Q: The target is a DUF302 domain-containing protein: MVNVNSFLVDWTIRFLENKDAIRKEIVNIEKNVSGFDFAVHYMDKVKYFIIVSILVDRLFNEIKNEDYIGFITLNNLANIRFTVSNWKRLIGFKSLNIFFVNPFSSLNKVWTINPYTHDKICDKTSLELGLKSIAQMVESIGMEELNNKIKLLKEESVL

The starting design is an 89-residue minibinder: MKSNIFVQPQGYDKEENIFKFSVFEVGEDKAVKLATVTVKKEDGELSILELEKESEDIDIDEDEVLEVILLFIDILEENGLTDIFIGDN

Backbone model:
Amino acid sequence: MVNVNSFLVDWTIRFLENKDAIRKEIVNIEKNVSGFDFAVHYMDKVKYFIIVSILVDRLFNEIKNEDYIGFITLNNLANIRFTVSNWKRLIGFKSLNIFFVNPFSSLNKVWTINPYTHDKICDKTSLELGLKSIAQMVESIGMEELNNKIKLLKEESVL
Amino acid sequence: MKSNIFVQPQGYDKEENIFKFSVFEVGEDKAVKLATVTVKKEDGELSILELEKESEDIDIDEDEVLEVILLFIDILEENGLTDIFIGDN
């Protein structure tokens, strides 16, 4: 039995803790908080994370523009196109970061964007090509491939 | 300011105020990675500590890149977002 959401929660928490190994700014990480998959507590703020393997429009009903929010989504063309098509709404959330991930990438495994900040710099007409170029730093992955690789990983760990 | 320069945060040293970015340029038909740039911010100004071009024949407008990076950093600092530097170094 494969649970993609649980895998991505655990994987992302480990990723964040590893990147914080030197700065040591994370105080605590709490799973299943107020409709979010996990929350990362810092001394002066809390960041809330949602695993959204496939970005969908109803996601905007779950977040507020003043909150520190992280979307964890798969690095693939469909999610990049969703981001471009919904750019005008995304920039309304000043503290929203989108993490495009592939835990099984042989290249980099994550790239991130804060749409509000990026919009202050970039021309909208350059957006799709720019994001696609950054996304090439990470191998693409879809939901079916992710499920299969998680299943194989767990079967191999029994041996 | 609107630019065809895209940046991807790579690293941040809070004590030294040093930032690392991957820098991309978006043309009409494609976007290419230009360089990885490491900068130090002191007194509202940036200095380049390291610039690693993707190839020797790439021409980079360093002043434009620094303007984009400084604006990006200033917006992150204003909004308490400098902890988003979680990419690979």

Where do they meet?

A: Binder F6 and F24 cover a helical patch around target I134, while binder S3 pairs backbones with target I121 and D123. The binder's helix lies against target T117 and I121, and its D83 forms salt bridges with target K45 and K47. All structures and outcomes here are predictions, untested by experiment.

Q: What would you anticipate from mutating the binder with M to Y at position 1 and V to Y at position 68?

A: A large predicted decline. Binder M1 grazes target K120 and I121, and helical V68 rests on that isoleucine. The tyrosines may crowd this spot, but the mutant cannot be placed reliably. The starting design remains the incumbent.

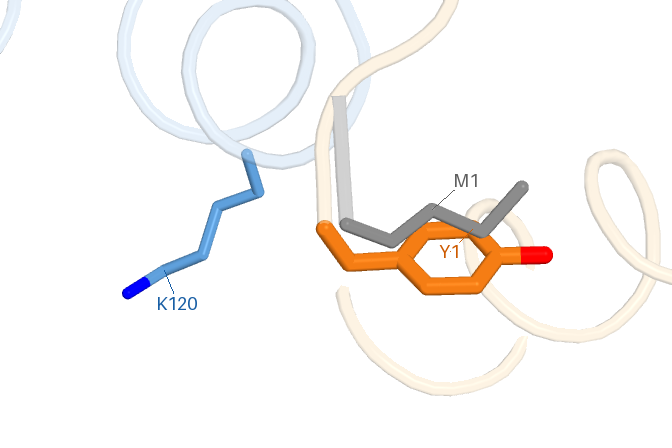
M to Y at position 1 near target K120, with the old side chain gray, the new orange and the target blue. Throughout, dashed lines are the polar contacts of just the one model drawn; the description keeps to bonds found in a majority of the models.

Q: Do S to T at position 3 and I to M at position 84 make a better binder?

A: Yes, in the prediction, and both carry forward. In the binder's loops, T3 keeps the backbone pairing and adds packing against target I121, plausibly through its extra methyl. M84 retains target N97 but loses N114. Neither mutation can be credited alone.

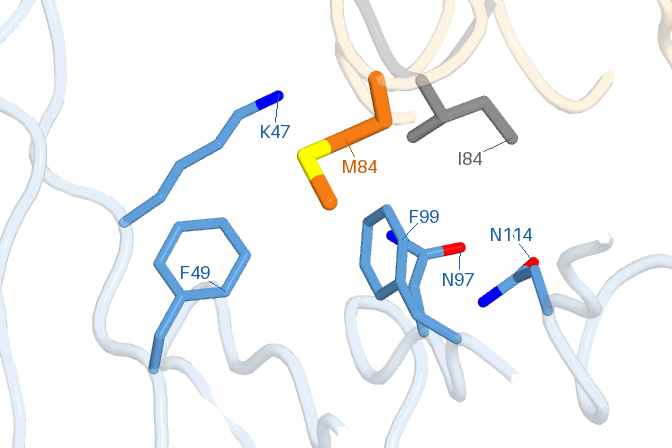
I to M at position 84, with target N97, F99 and N114.

Q: Are F to M at position 6 and A to G at position 31 expected to increase affinity?

A: No, a decrease is expected. On the first strand, methionine loses the ring's contacts with target L127 and I134, suggesting a poorly filled hydrophobic pocket. On the third, glycine trades packing against target L129 for a backbone hydrogen bond to S133.

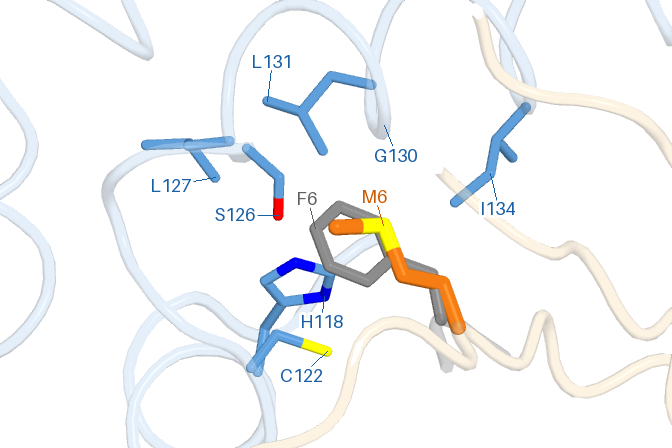
F to M at position 6, with target H118, C122, L127 and I134.

Q: What about Q to N at position 8, with A to G at position 31?

A: A large decline is predicted. The shorter N8, on the binder's first strand, leaves target W111 and hydrogen-bonds to the T112 backbone. Glycine again swaps target L129 for S133. Its flexibility may loosen the strand, though this round cannot separate the mutations.

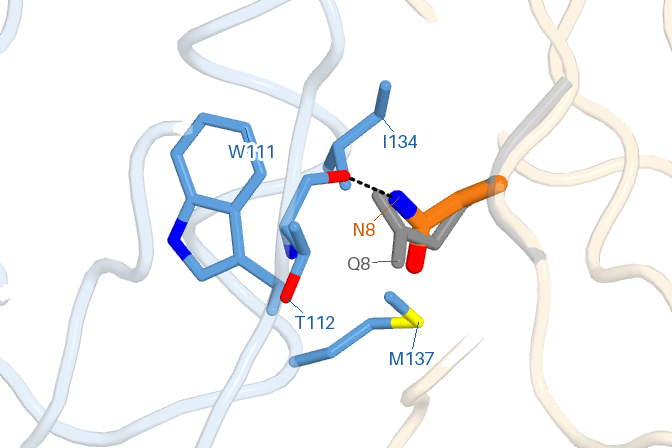
Q to N at position 8, with target W111 and T112.

Q: Do G to P at position 80 and D to S at position 83 improve the binder?

A: No, it is predicted to be far worse, with no dependable placement. In the incumbent's loop, G80 hydrogen-bonds through its backbone to target K45, and D83 pairs with target K45 and K47. Proline restricts the backbone and serine removes the charge, so either could undo this attachment.

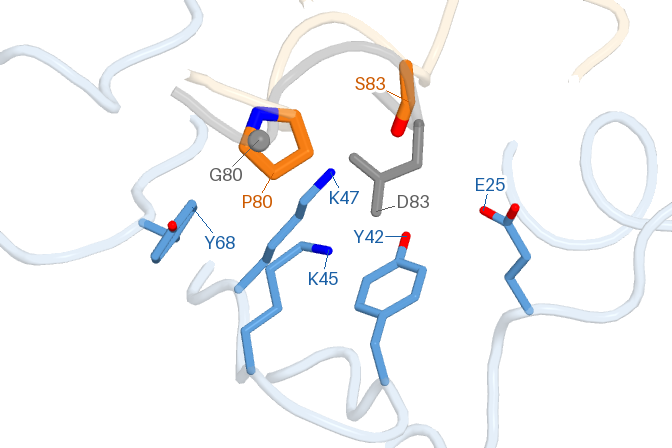
G to P at position 80 and D to S at position 83, with target K45 and K47.

Q: Should Q to N at position 8 with L to V at position 76 raise affinity?

A: Yes, an increase is expected, making this the incumbent. Binder N8 again bonds to the target's T112 backbone. In the helix, the smaller V76 nearly lets go of target T117, while neighbouring I75 gains target Y116. The earlier decline with N8 therefore seems to depend on its partner mutation.

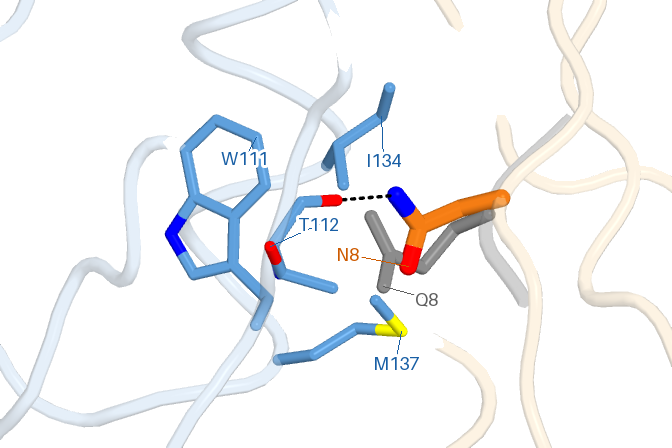
Q to N at position 8, with target T112, I134 and M137.

Q: What would you anticipate from F to I at position 24 and L to Y at position 71?

A: A steep predicted decline. On the second strand, isoleucine keeps target S133 and I134 but loses M137, probably lacking the ring's reach. The helix's new tyrosine touches target K120 as well as I121, while binder N8 loses its hydrogen bond.

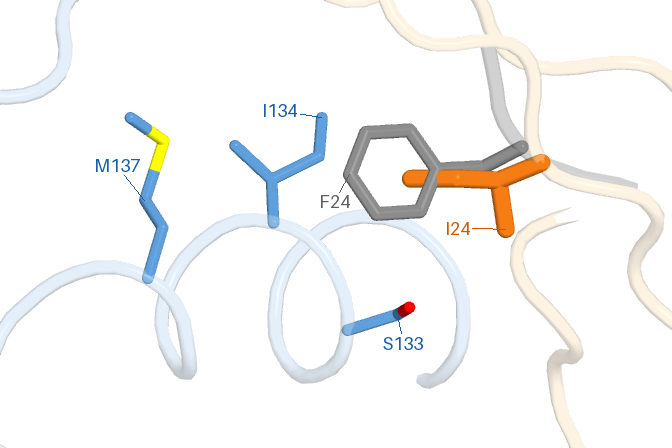
F to I at position 24, with target S133, I134 and M137.

Q: Do K to W at position 2 and N to V at position 8 make a better binder?

A: No, a worse one is predicted, and it sits differently. Binder K2 and N8 hydrogen-bond to the backbone of target D119 and T112, respectively. Both bonds vanish: tryptophan lies against target F15, K19 and V110, and valine against C122. The polar contacts may help set the orientation.

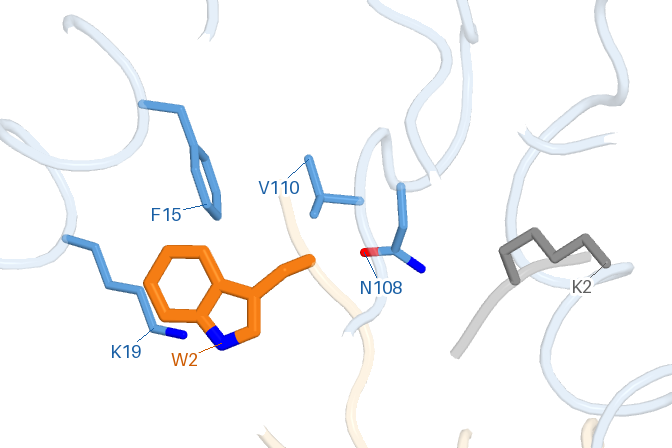
K to W at position 2 near target F15, K19 and V110, with the old binder overlaid on the new pose.

Q: Are Q to S at position 10 and L to R at position 71 expected to increase affinity?

A: No, a decrease is expected. Serine gives up faint contacts with target N108 and M137. Arginine keeps target I121 and bonds to the K120 backbone, but binder T3 loses its packing on that isoleucine. The contacts do not clearly explain this round.

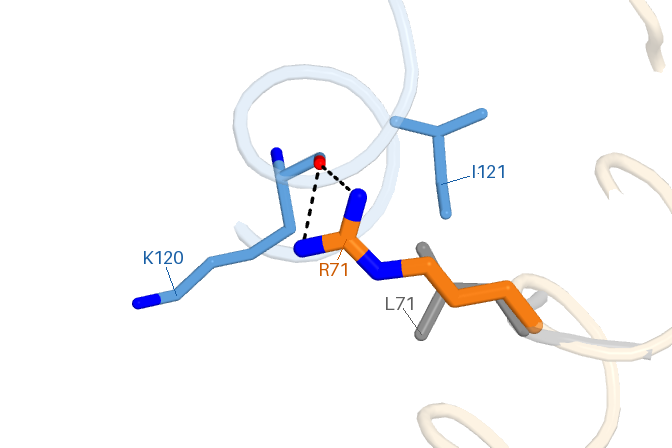
L to R at position 71, with target K120 and I121.

Q: What follows from A to L at position 31, V to F at position 68 and N to Q at position 89?

A: A large predicted decline. Leucine spreads from target L129 to G130 and S133, phenylalanine presses on target I121, and the binder's last residue stays uninvolved. However, binder K2 and T3 lose their hydrogen bonds to target D119 and I121. The added bulk may displace that loop.

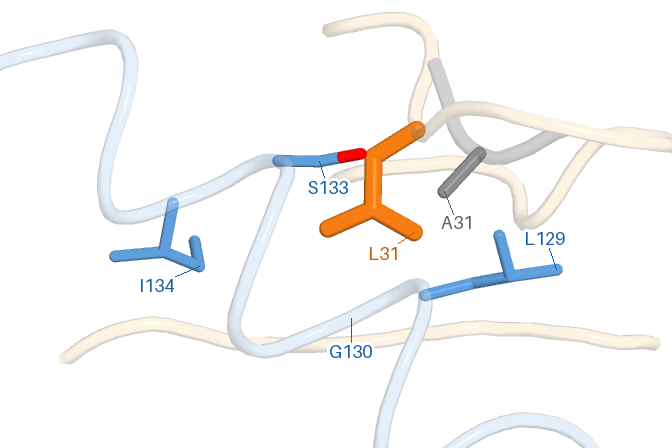
A to L at position 31, with target L129, G130 and S133.

Q: Do M to F at position 1, D to N at position 13 and I to P at position 86 improve the binder?

A: Yes, by prediction, and all three join the incumbent. Position 1 still only brushes the target, and position 13 has no lasting contact either way. Proline keeps target V110 and T112 while losing F15 and F99. Nearby, the backbones of binder D83 and F85 gain hydrogen bonds to target K19, and binder M84 gains one to target T112. Proline may stiffen the loop favorably, though its effect is not isolated.

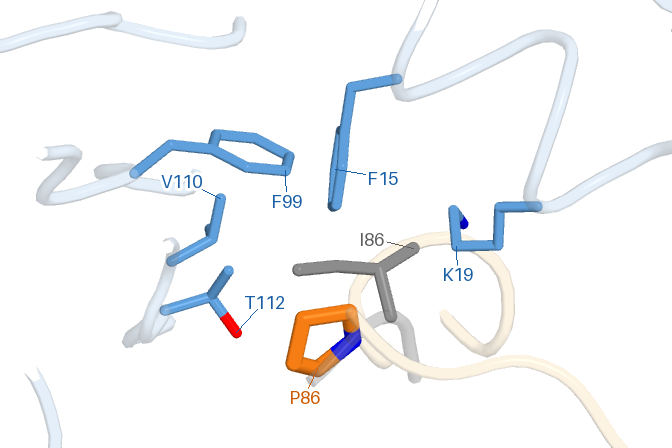
I to P at position 86, with target F15, F99, V110 and T112.

Q: Should D to N at position 29, F to M at position 72 and I to M at position 75 raise affinity?

A: No, essentially no change is expected, so the incumbent stays. Loop position 29 still skims target L129. Both methionines keep the helix on target T117 and I121, and the one at 75 adds Y116 and K120. This surface seems to accept different hydrophobic shapes.

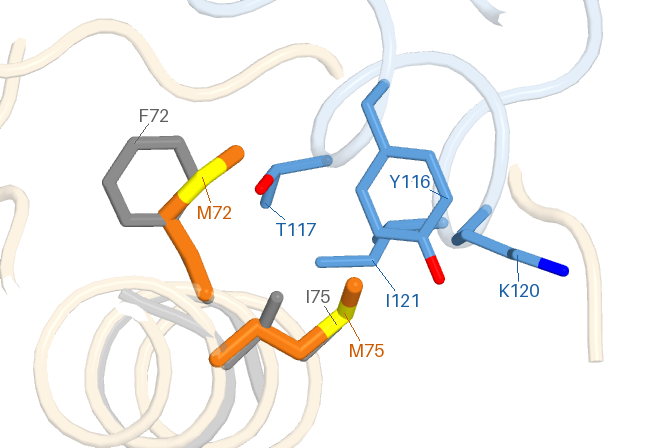
F to M at position 72 and I to M at position 75, with target Y116, T117, K120 and I121.

Q: What would you anticipate from T to S at position 3 and A to G at position 31?

A: A sharp predicted decline. Serine keeps the backbone pairing but stops packing against target I121, and glycine again exchanges target L129 for S133. Each mutation removes a methyl group, suggesting that small nonpolar contacts or backbone restraint matter here.

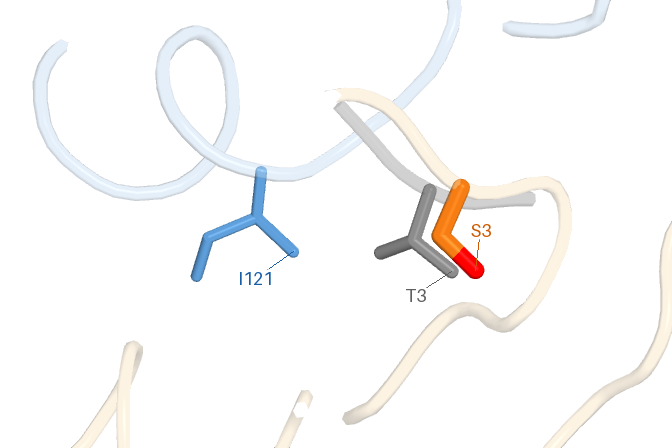
T to S at position 3, with target I121.

Q: Do K to D at position 2, P to K at position 9 and K to A at position 14 make a better binder?

A: No, the prediction is far worse, with a changed pose. Aspartate leaves target D119 for K19, and alanine loses the salt bridge to target E25. Position 9, formerly grazing target T112, now reaches D123, T125 and S126. Redistributing charge may steer the binder away from its earlier fit.

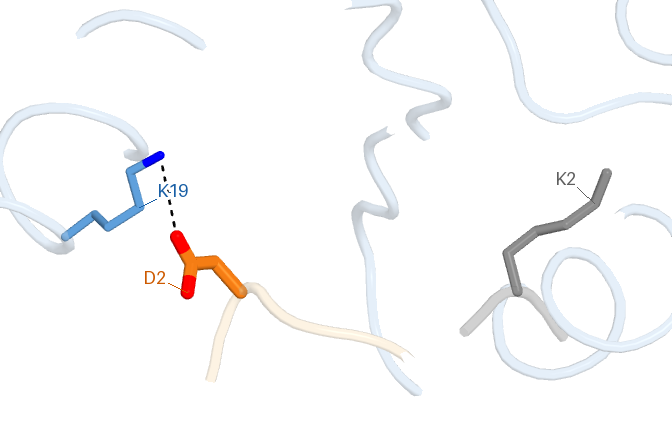
K to D at position 2 near target K19, with the old binder overlaid on the new pose.

Q: Are Y to M at position 12 and F to I at position 24 expected to increase affinity?

A: No, a large decrease is expected. On the first strand, methionine hardly reaches target R23, where tyrosine packs. Isoleucine keeps target I134 but loses S133 and M137. Both rounds with this isoleucine fare badly, pointing to a need for the ring, though neither isolates it.

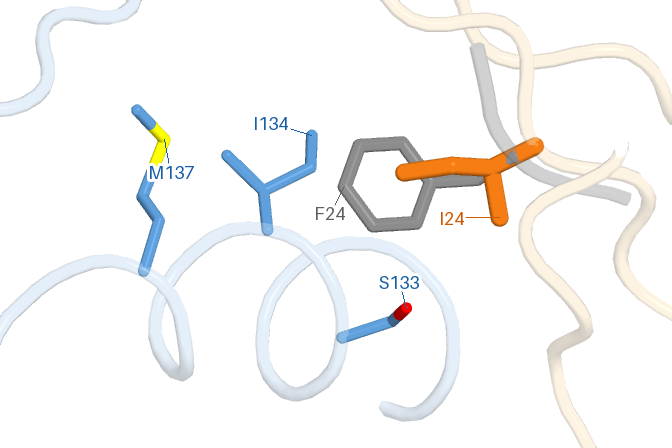
F to I at position 24, with target S133, I134 and M137.

Q: Which design is best overall?

A: The incumbent, carrying F1, T3, N8, N13, V76, M84 and P86: FKTNIFVNPQGYNKEENIFKFSVFEVGEDKAVKLATVTVKKEDGELSILELEKESEDIDIDEDEVLEVILLFIDIVEENGLTDMFPGDN

It is predicted to bind far better than the start, with a confidently modelled interface.

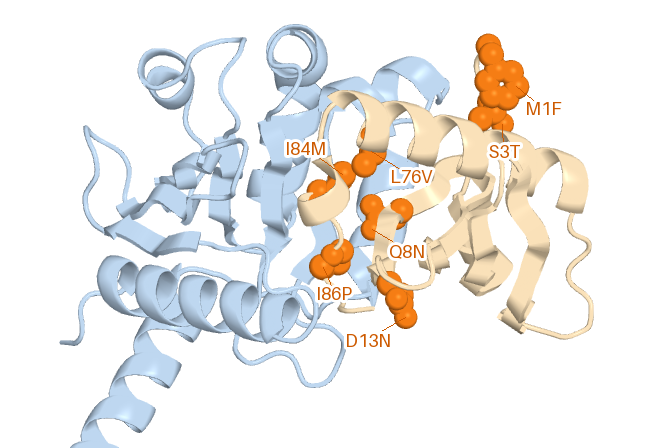
The final complex, with the target pale blue, the binder pale orange and side chains differing from the start as orange spheres.

Q: What does this target want from a binder?

A: The predictions favor aromatic rings at binder positions 6 and 24, against the target helix spanning L127 to M137, with alanine at binder position 31. Hydrophobic side chains at 71, 72 and 75 cover target T117 and I121, with some freedom of shape at the latter two.

Around that core, they favor binder K2, T3 and N8 for hydrogen bonds to the target backbone, binder K14 opposite target E25, and binder D83 opposite target K45 and K47, in a loop with G80 and P86.

Because the mutations come in groups, the cautions are inferences: avoid aromatic bulk at 68, glycine or leucine at 31, proline at 80, and removing those rings or charges. Extra contacts seem a poor trade when they cost the existing backbone pairing.